Designing a nanobody against a winged helix-turn-helix protein from Lawsonella

The target is a winged helix-turn-helix domain-containing protein from Lawsonella: MGELLARVRAALRRAGLEQPAETVVETEDGRVQFDVARQVVTCEGERVHLTPHELAMVMFLVRHRGRLVTKKELLRAVWGENYTKENNHLRVYIKQIREKLEVEPSQPQYFVTELGAGYRFVL

The starting binder is a nanobody, numbered sequentially along its chain: EVQLVESGGGLVQPGGSLRLSCAASGGSISTNGVGWFRQAPGKEREFVAAIRVKGGFTAYADSVKGRFTISADNSKNTAYLQMNSLKPEDTAVYYCAKRRRGDGRDWGQGTLVTVSS

Folding the sequences together gives this model.
């Protein structure tokens, strides 16, 4: 049933009957696309596999593009109010996201660290 | 899988220059990133420079900014690293690496650069 709906949406999009919402974000260089509605990320024309936590984190940052997202905001968004001790894991998730999406993960251009504060998604 | 062959390494005096080449086959260097890494004896491999020609991206490690320049020639499917004002600290095996789609890299075999008087 879900696959049928996806095919219908694809057909409507090809026919121009479904306009993209602010749910599809593309990096300025055109390399990476974030489809928030479908929860899909493509890079260089291929779908990128992201774990559920990676995907939730990416989509939260993309939704707040251009703004500082504090570590607490990001933890709350991905793990909820009941999460207890995952501050140290945030760096690991960001590193994994960079490894999958940045041209050079050690020199990030999209997912930038704001020292002492959090992270920012830059188009 | 892209195959990468580095060349241009050698012995050079401090203050000298070398140009490294990375010839690619089995895939294009024009998509995804391509770059240079180096590994000195007893140290971990470290990032030196990267380029993605499509989109105009370049990046350099702080230790080489202003001295090294990365470039690419799509017609020859080759990336280059121009290394100027070389220092003994630049002594290492230099590796070319090409980003795959998704994650991971294809690596060359390396070329030795020795900076010594």

All structures and effects of sequence changes described here are computed rather than measured.

The first trial makes the replacement Ala50Arg in the binder's CDR2, where the alanine only grazes the target's Glu104. Judged against the starting design, our initial baseline, it confers greatly diminished predicted binding and is dropped. The variant has no reliably modelled pose, so its contacts are unknown. Arginine may simply be too large here, however suitable its charge looks.

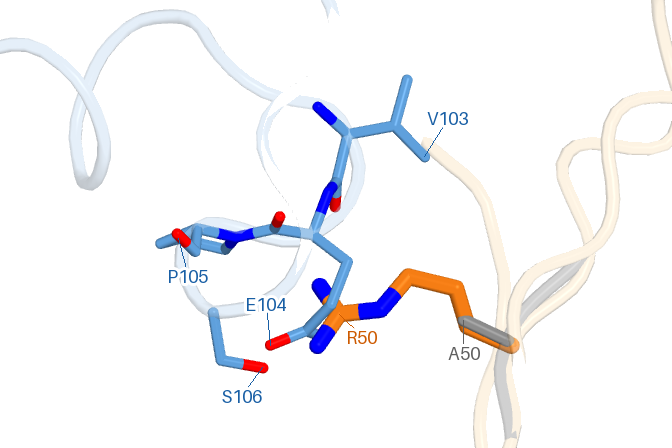
Ala50Arg laid onto the earlier pose near target residues Val103 to Ser106, with the old side chain gray, the new one orange and the target's residues blue. The close-ups each come from a single predicted structure, whose polar contacts are dashed; some don't hold up in repeat predictions, and the text doesn't count them.

The second trial is Ala59Val in CDR2, where the alanine rests against the target's Gln107. Predicted binding is greatly improved, and this becomes the baseline. Valine packs against the target's Val103 and Gln109, and the pose shifts: the binder's Phe57 gains the target's Asp29, Arg31 and Glu44, while the binder's Asn32 leaves Glu44. A slightly larger nonpolar side chain probably seats the binder better against these target loops.

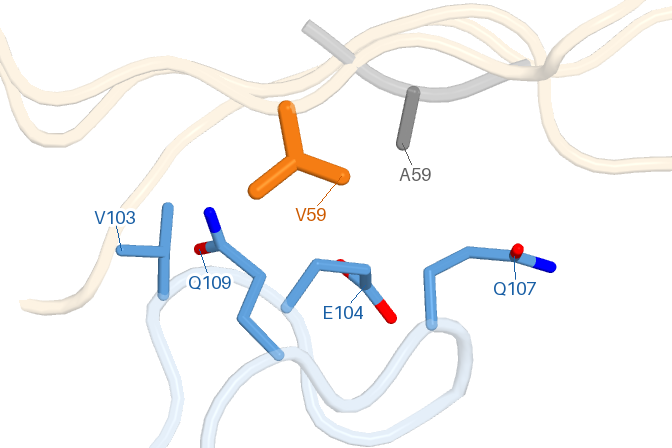
Ala59Val with the target's Val103, Glu104, Gln107 and Gln109.

Next comes Gly55Leu, at a CDR2 glycine that just brushes the target's Glu44. Binding is expected to stay about level, and the baseline stands. Leucine does lie against Glu44, but a nonpolar group probably has little to gain beside a charged one.

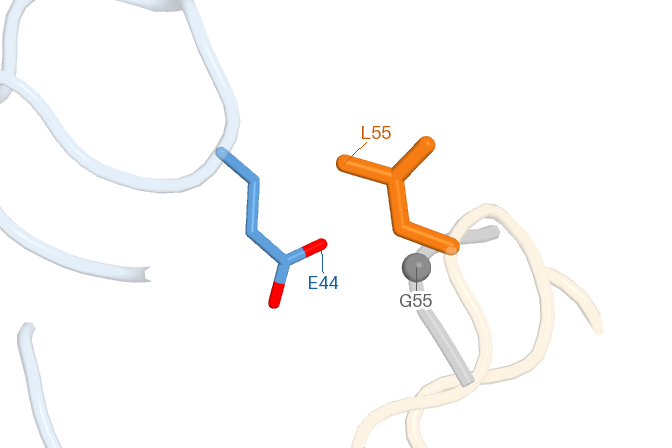
Gly55Leu with the target's Glu44.

The fourth trial pairs Gly33Thr in CDR1 with Arg52Ser in CDR2. The glycine has no lasting target contact, while the arginine forms a salt bridge with the target's Glu44, packs against Val103 and sits near the like-charged Arg31. With both replacements, predicted affinity rises, and the pair enters the baseline. Thr33 packs against Val103, and both Ser52 and the binder's Gly55 backbone hydrogen-bond to Glu44. New packing and relief of charge repulsion could each help, but this trial cannot separate them.

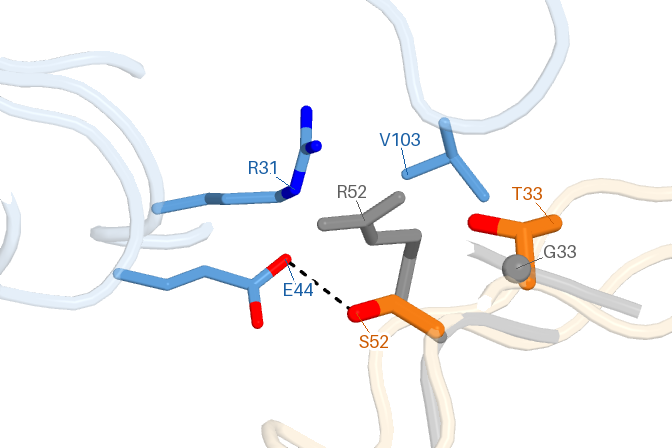
Gly33Thr and Arg52Ser with the target's Arg31, Glu44 and Val103.

Phe57Ile alters a CDR2 ring lying across the target's Asp29, Gly30, Arg31 and Glu44. Judged against the baseline, it confers essentially no change in predicted binding and is not kept. Isoleucine retains Asp29 and Arg31 and reaches Val103. The binder's Arg99 gains hydrogen bonds to the target backbone, while its Lys54 and Gly55 lose their links to Glu46 and Glu44. These gains and losses may roughly cancel.

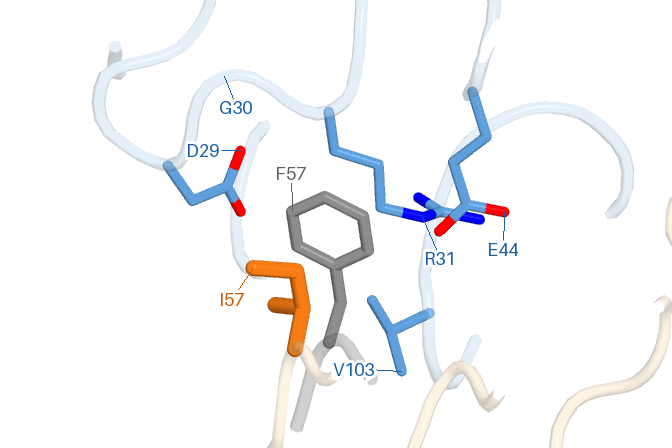
Phe57Ile with the target's Asp29, Gly30, Arg31, Glu44 and Val103.

Ser52Asn enlarges the serine that hydrogen-bonds to the target's Glu44. Modelled binding is impaired, so serine stays. Asparagine also bonds to Glu44, but the backbone bond from the binder's Gly55 disappears. The larger side chain plausibly changes how CDR2 settles around the glutamate.

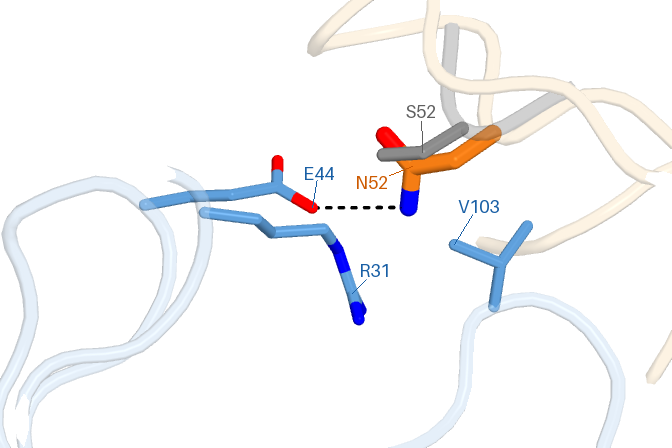
Ser52Asn with the target's Arg31, Glu44 and Val103.

The seventh trial revisits Gly55Leu, now that the glycine's backbone bonds to the target's Glu44. Binding is expected to remain close to the baseline, which is unchanged. Leucine trades that bond for packing on Glu44. The binder's Arg99 gains bonds to the target backbone, while its Arg101 approaches the like-charged Arg31. Position 55 seems tolerant, and its backbone bond is evidently not indispensable.

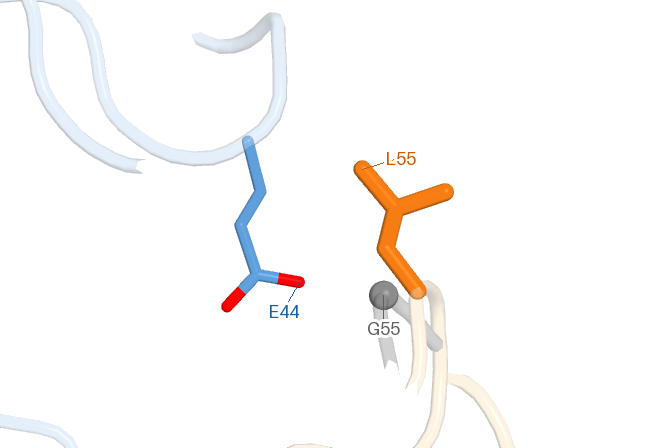
Gly55Leu with the target's Glu44.

Ser52Arg restores the original residue in place of the serine bonded to the target's Glu44, leaving the binder's Thr33 as it is. Predicted affinity falls, and serine is retained. Arginine recovers its salt bridge with Glu44 but again sits near the target's Arg31, and the binder's Lys54 and Gly55 lose their links to Glu46 and Glu44. This isolates a benefit of serine when Thr33 is present. Since neutral asparagine also does worse, size probably matters as well as charge.

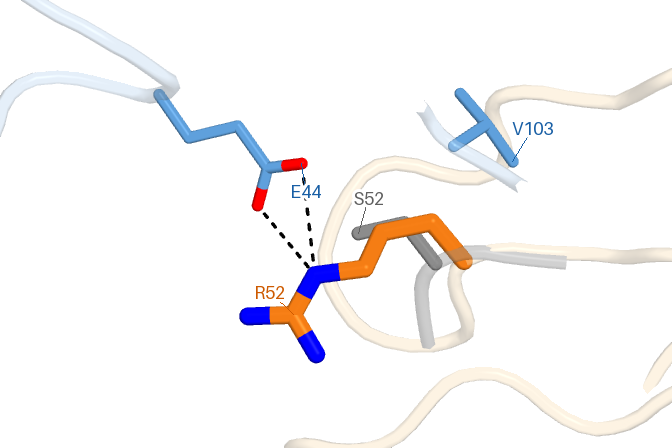
Ser52Arg with the target's Glu44 and Val103.

The ninth trial combines Arg99Lys and Arg105His in CDR3. In the baseline, Arg99 packs against the target's Pro105, and Arg105 forms a salt bridge with Glu104. Together they confer no real change in predicted binding, and neither is adopted. Lys99 keeps Pro105 and bonds to the backbone of the target's Glu99, His105 hydrogen-bonds to Glu104, and the binder's Asp103 gains a salt bridge with Lys95. Both new residues can donate hydrogen bonds, which may suffice, although opposing effects could be hidden.

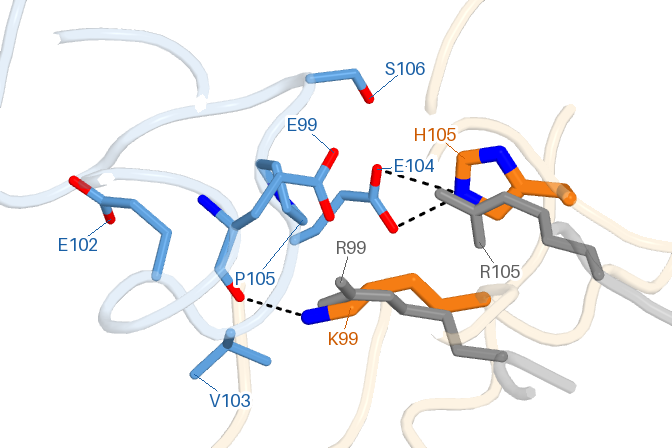
Arg99Lys and Arg105His with the target's Glu99 and residues Glu102 to Ser106.

Ala50Pro changes the alanine that lightly touches the target's Val103 and Glu104. Predicted binding is severely impaired, and alanine remains. Proline packs against Glu104, so the contacts do not explain the loss. It lacks a backbone NH and restricts the chain's geometry, which may disturb the start of CDR2.

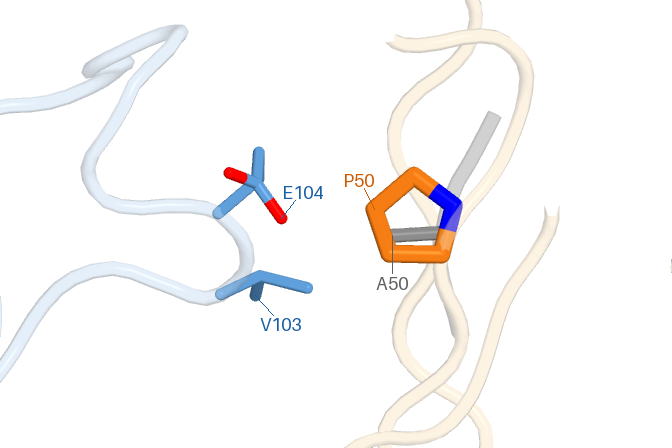
Ala50Pro with the target's Val103 and Glu104.

Arg105Lys changes only the CDR3 residue that forms a salt bridge with the target's Glu104. Binding is expected to increase, and lysine joins the baseline. The salt bridge persists, while the binder's Arg99 gains bonds to the backbone of the target's Glu102 and Val103, and its Arg101 packs against Cys43. The slimmer cation may let CDR3 settle better, though those Arg99 bonds also appear in variants with no predicted gain.

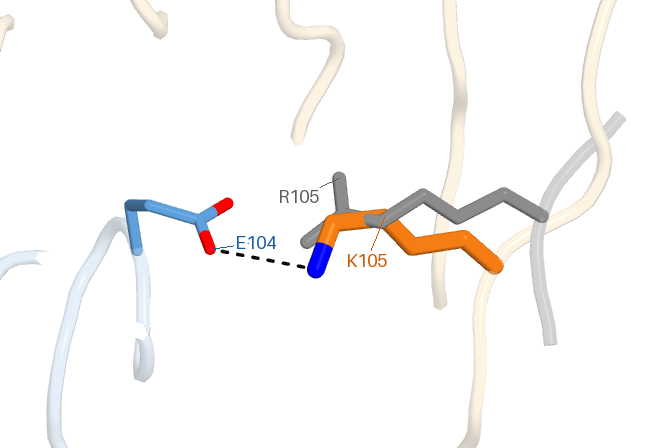
Arg105Lys with the target's Glu104.

Arg99Leu replaces an arginine that now bonds to the backbone of the target's Glu99, Glu102 and Val103 and packs against Pro105. With leucine in the binder, predicted affinity falls, and the variant is set aside. Of those contacts only Pro105 survives, and the binder's Arg101 loses Cys43, Glu46 and Val48. New polar contacts from the binder's Thr33 and Asp103 evidently do not compensate. Unlike arginine or lysine, leucine cannot donate side-chain hydrogen bonds where the target's helix gives way to a loop, which is the likely weakness.

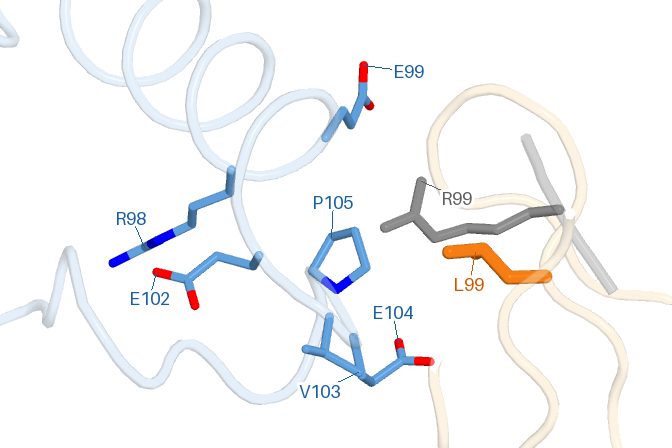
Arg99Leu with the target's Arg98, Glu99 and residues Glu102 to Pro105.

The thirteenth trial joins Phe57Leu and Arg99Ala. The ring covers the target's Asp29, Arg31 and Glu44, and the arginine holds the target backbone and Pro105. Against the baseline, the pair confers sharply diminished predicted binding and is discarded. Leu57 misses Glu44, Ala99 makes no stable contact, and the binder's Lys54 and Gly55 lose their polar links. The previous trial makes the missing arginine a likely contributor, but the share of each replacement is unknown.

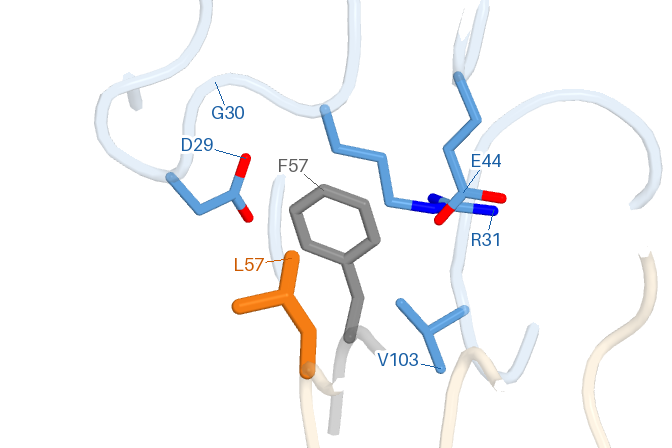
Phe57Leu with the target's Asp29, Gly30, Arg31, Glu44 and Val103.

Lys54Arg exchanges the CDR2 lysine that forms a salt bridge with the target's Glu46. Predicted binding is preserved, and the baseline keeps lysine. Arginine maintains the bridge and adds a bond to the backbone of Glu44, but the binder's Arg101 loses its own bridge to Glu46. The two arginines may compete for one partner, leaving no net gain.

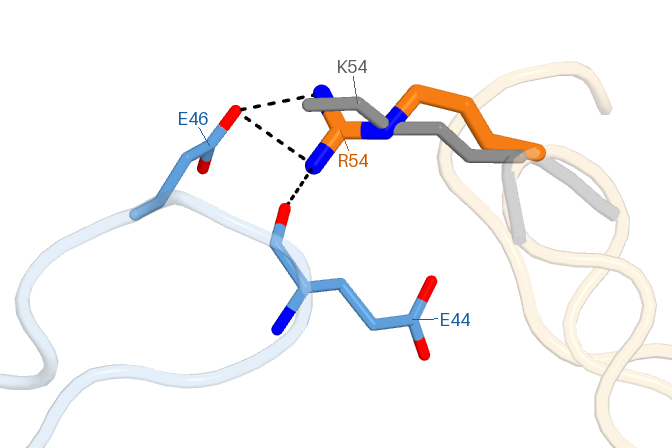
Lys54Arg with the target's Glu44 and Glu46.

Phe57Met puts a flexible chain in place of the ring on the target's Asp29, Arg31 and Glu44. Binding is expected to decrease, so phenylalanine stays. Methionine keeps Asp29 and Arg31 but loses Glu44, as does the binder's Gly55. Isoleucine also gives up Glu44, without a predicted penalty, but it reaches Val103 instead. Breadth of packing may therefore matter more than an aromatic ring as such.

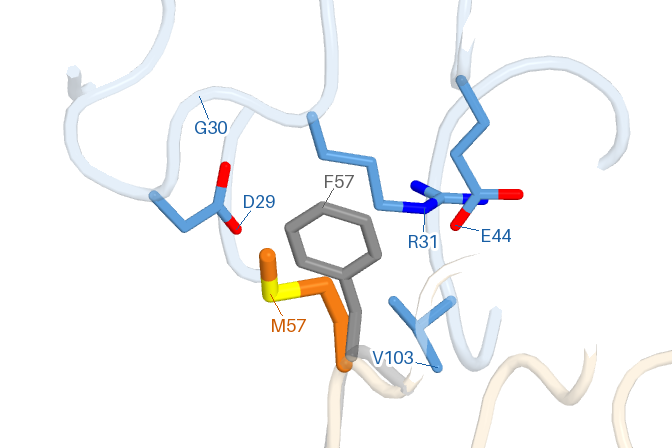
Phe57Met with the target's Asp29, Gly30, Arg31, Glu44 and Val103.

Val59Lys introduces a charge where valine packs against the target's Val103 and Gln109. Predicted affinity falls, and valine is kept. Lysine touches Val103 and Gln107 but forms no salt bridge. In CDR3, Arg99 gains a bridge to the target's Glu99 and loses its bond to Val103, while Arg101 loses Cys43 and Glu46. Alanine seems too small for this spot, and lysine too long and polar.

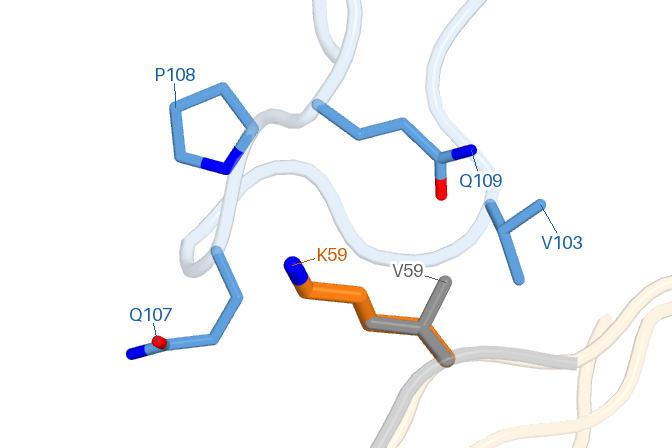
Val59Lys with the target's Val103, Gln107, Pro108 and Gln109.

The seventeenth trial combines Thr33Val and Ser52Asn, whose present residues pack against the target's Val103 and bond to Glu44, respectively. The pair confers far weaker predicted binding than the baseline and is dropped. Val33 only skims Val103 and Glu104. Asn52 still bonds to Glu44, but the binder's Gly55 loses that partner, and its Arg99 loses Glu102 and Val103. Asparagine alone is unfavorable in an earlier baseline, and removing threonine's hydroxyl may add to the cost, though valine is not tested alone.

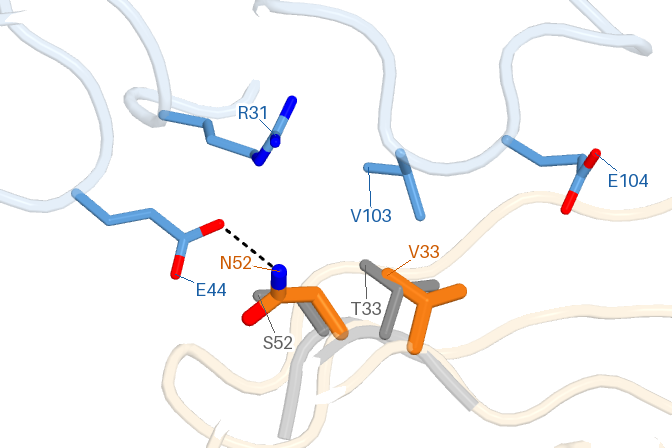
Thr33Val and Ser52Asn with the target's Arg31, Glu44, Val103 and Glu104.

Another pairing is Lys54Ser with Gly102Asn. The lysine bridges to the target's Glu46, and the CDR3 glycine makes a backbone-to-backbone hydrogen bond with the target's Glu99. Predicted binding is impaired, and neither is carried forward. Ser54 bonds to Glu44 instead, Asn102 merely brushes Lys100, and the binder's Arg101 loses Glu46 and Val48. Either the lost salt bridges or the loss of glycine's close approach to the helix could be responsible.

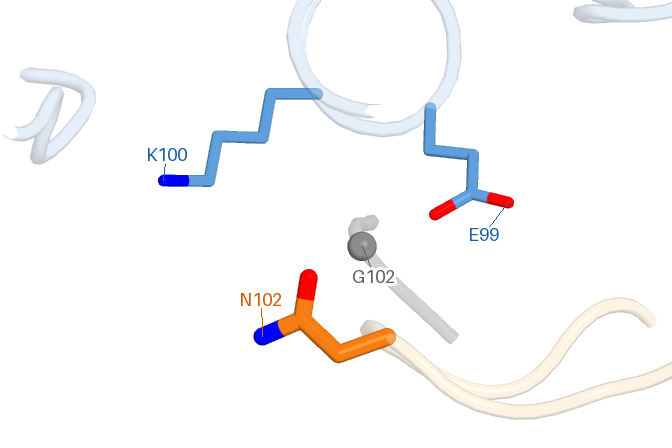
Gly102Asn with the target's Glu99 and Lys100.

Thr33Met lengthens the CDR1 side chain resting on the target's Val103. Binding is expected to decrease relative to the baseline, which keeps threonine. Methionine still packs against Val103, but the binder's Arg99 loses its bonds to Glu102 and Val103, and its Arg101 leaves Cys43. Valine's variant loses the same Arg99 bonds, so threonine's combination of small size and a hydroxyl may help support CDR3.

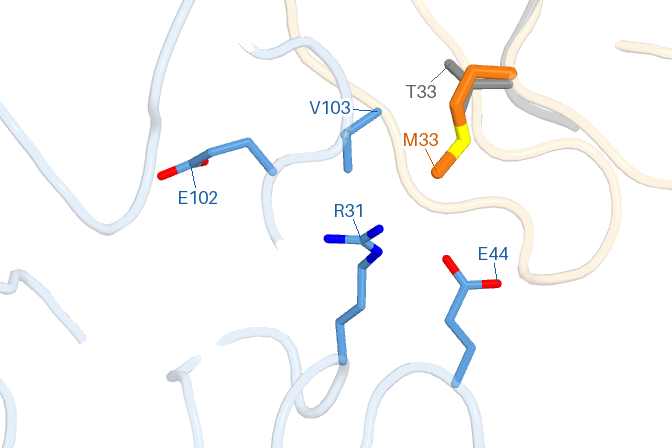
Thr33Met with the target's Arg31, Glu44, Glu102 and Val103.

The best design overall carries Gly33Thr, Arg52Ser, Ala59Val and Arg105Lys. It is predicted to bind far better than the starting design, with a confidently modelled interface.

Its sequence is: EVQLVESGGGLVQPGGSLRLSCAASGGSISTNTVGWFRQAPGKEREFVAAISVKGGFTVYADSVKGRFTISADNSKNTAYLQMNSLKPEDTAVYYCAKRRRGDGKDWGQGTLVTVSS

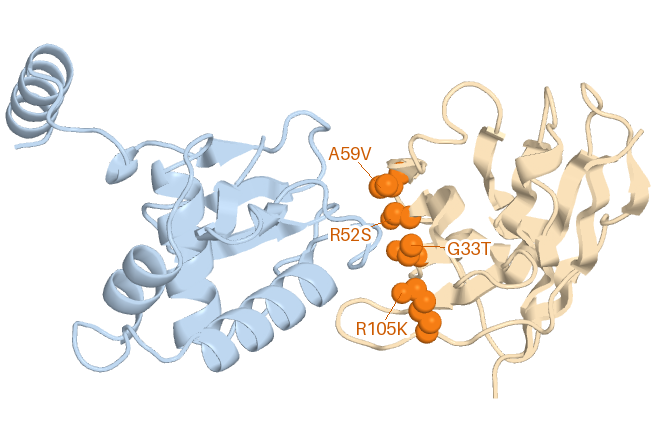
The whole final complex, with the target pale blue, the binder pale orange and the side chains that differ from the start as orange spheres.

For this target, the predictions favor compact packing around its Val103, supplied by threonine at binder position 33 and valine at 59. The binder's framework Phe47 lies against the target's Glu104 and Gln107, though it is never varied. Position 57 suits a broad nonpolar side chain over the target's Asp29 and Arg31, with phenylalanine and isoleucine performing alike. Position 52 suits a small hydrogen-bond donor, serine, facing the target's Glu44.

The predictions also favor positive groups that reach acidic residues or backbone carbonyls. These are lysine or arginine at binder position 54 for the target's Glu46, lysine at 105 for Glu104, and a long donor such as arginine at 99 for the backbone of Glu99, Glu102 and Val103. The binder's unvaried Arg101 contacts Cys43, Glu46, Val48 and Lys100, and its Gly102 bonds to the helix backbone.

They disfavor arginine or proline at binder position 50, larger residues at 52, methionine at 33 or 57, lysine at 59, and nonpolar side chains at 99. Leucine at 55 is tolerated but brings no predicted benefit.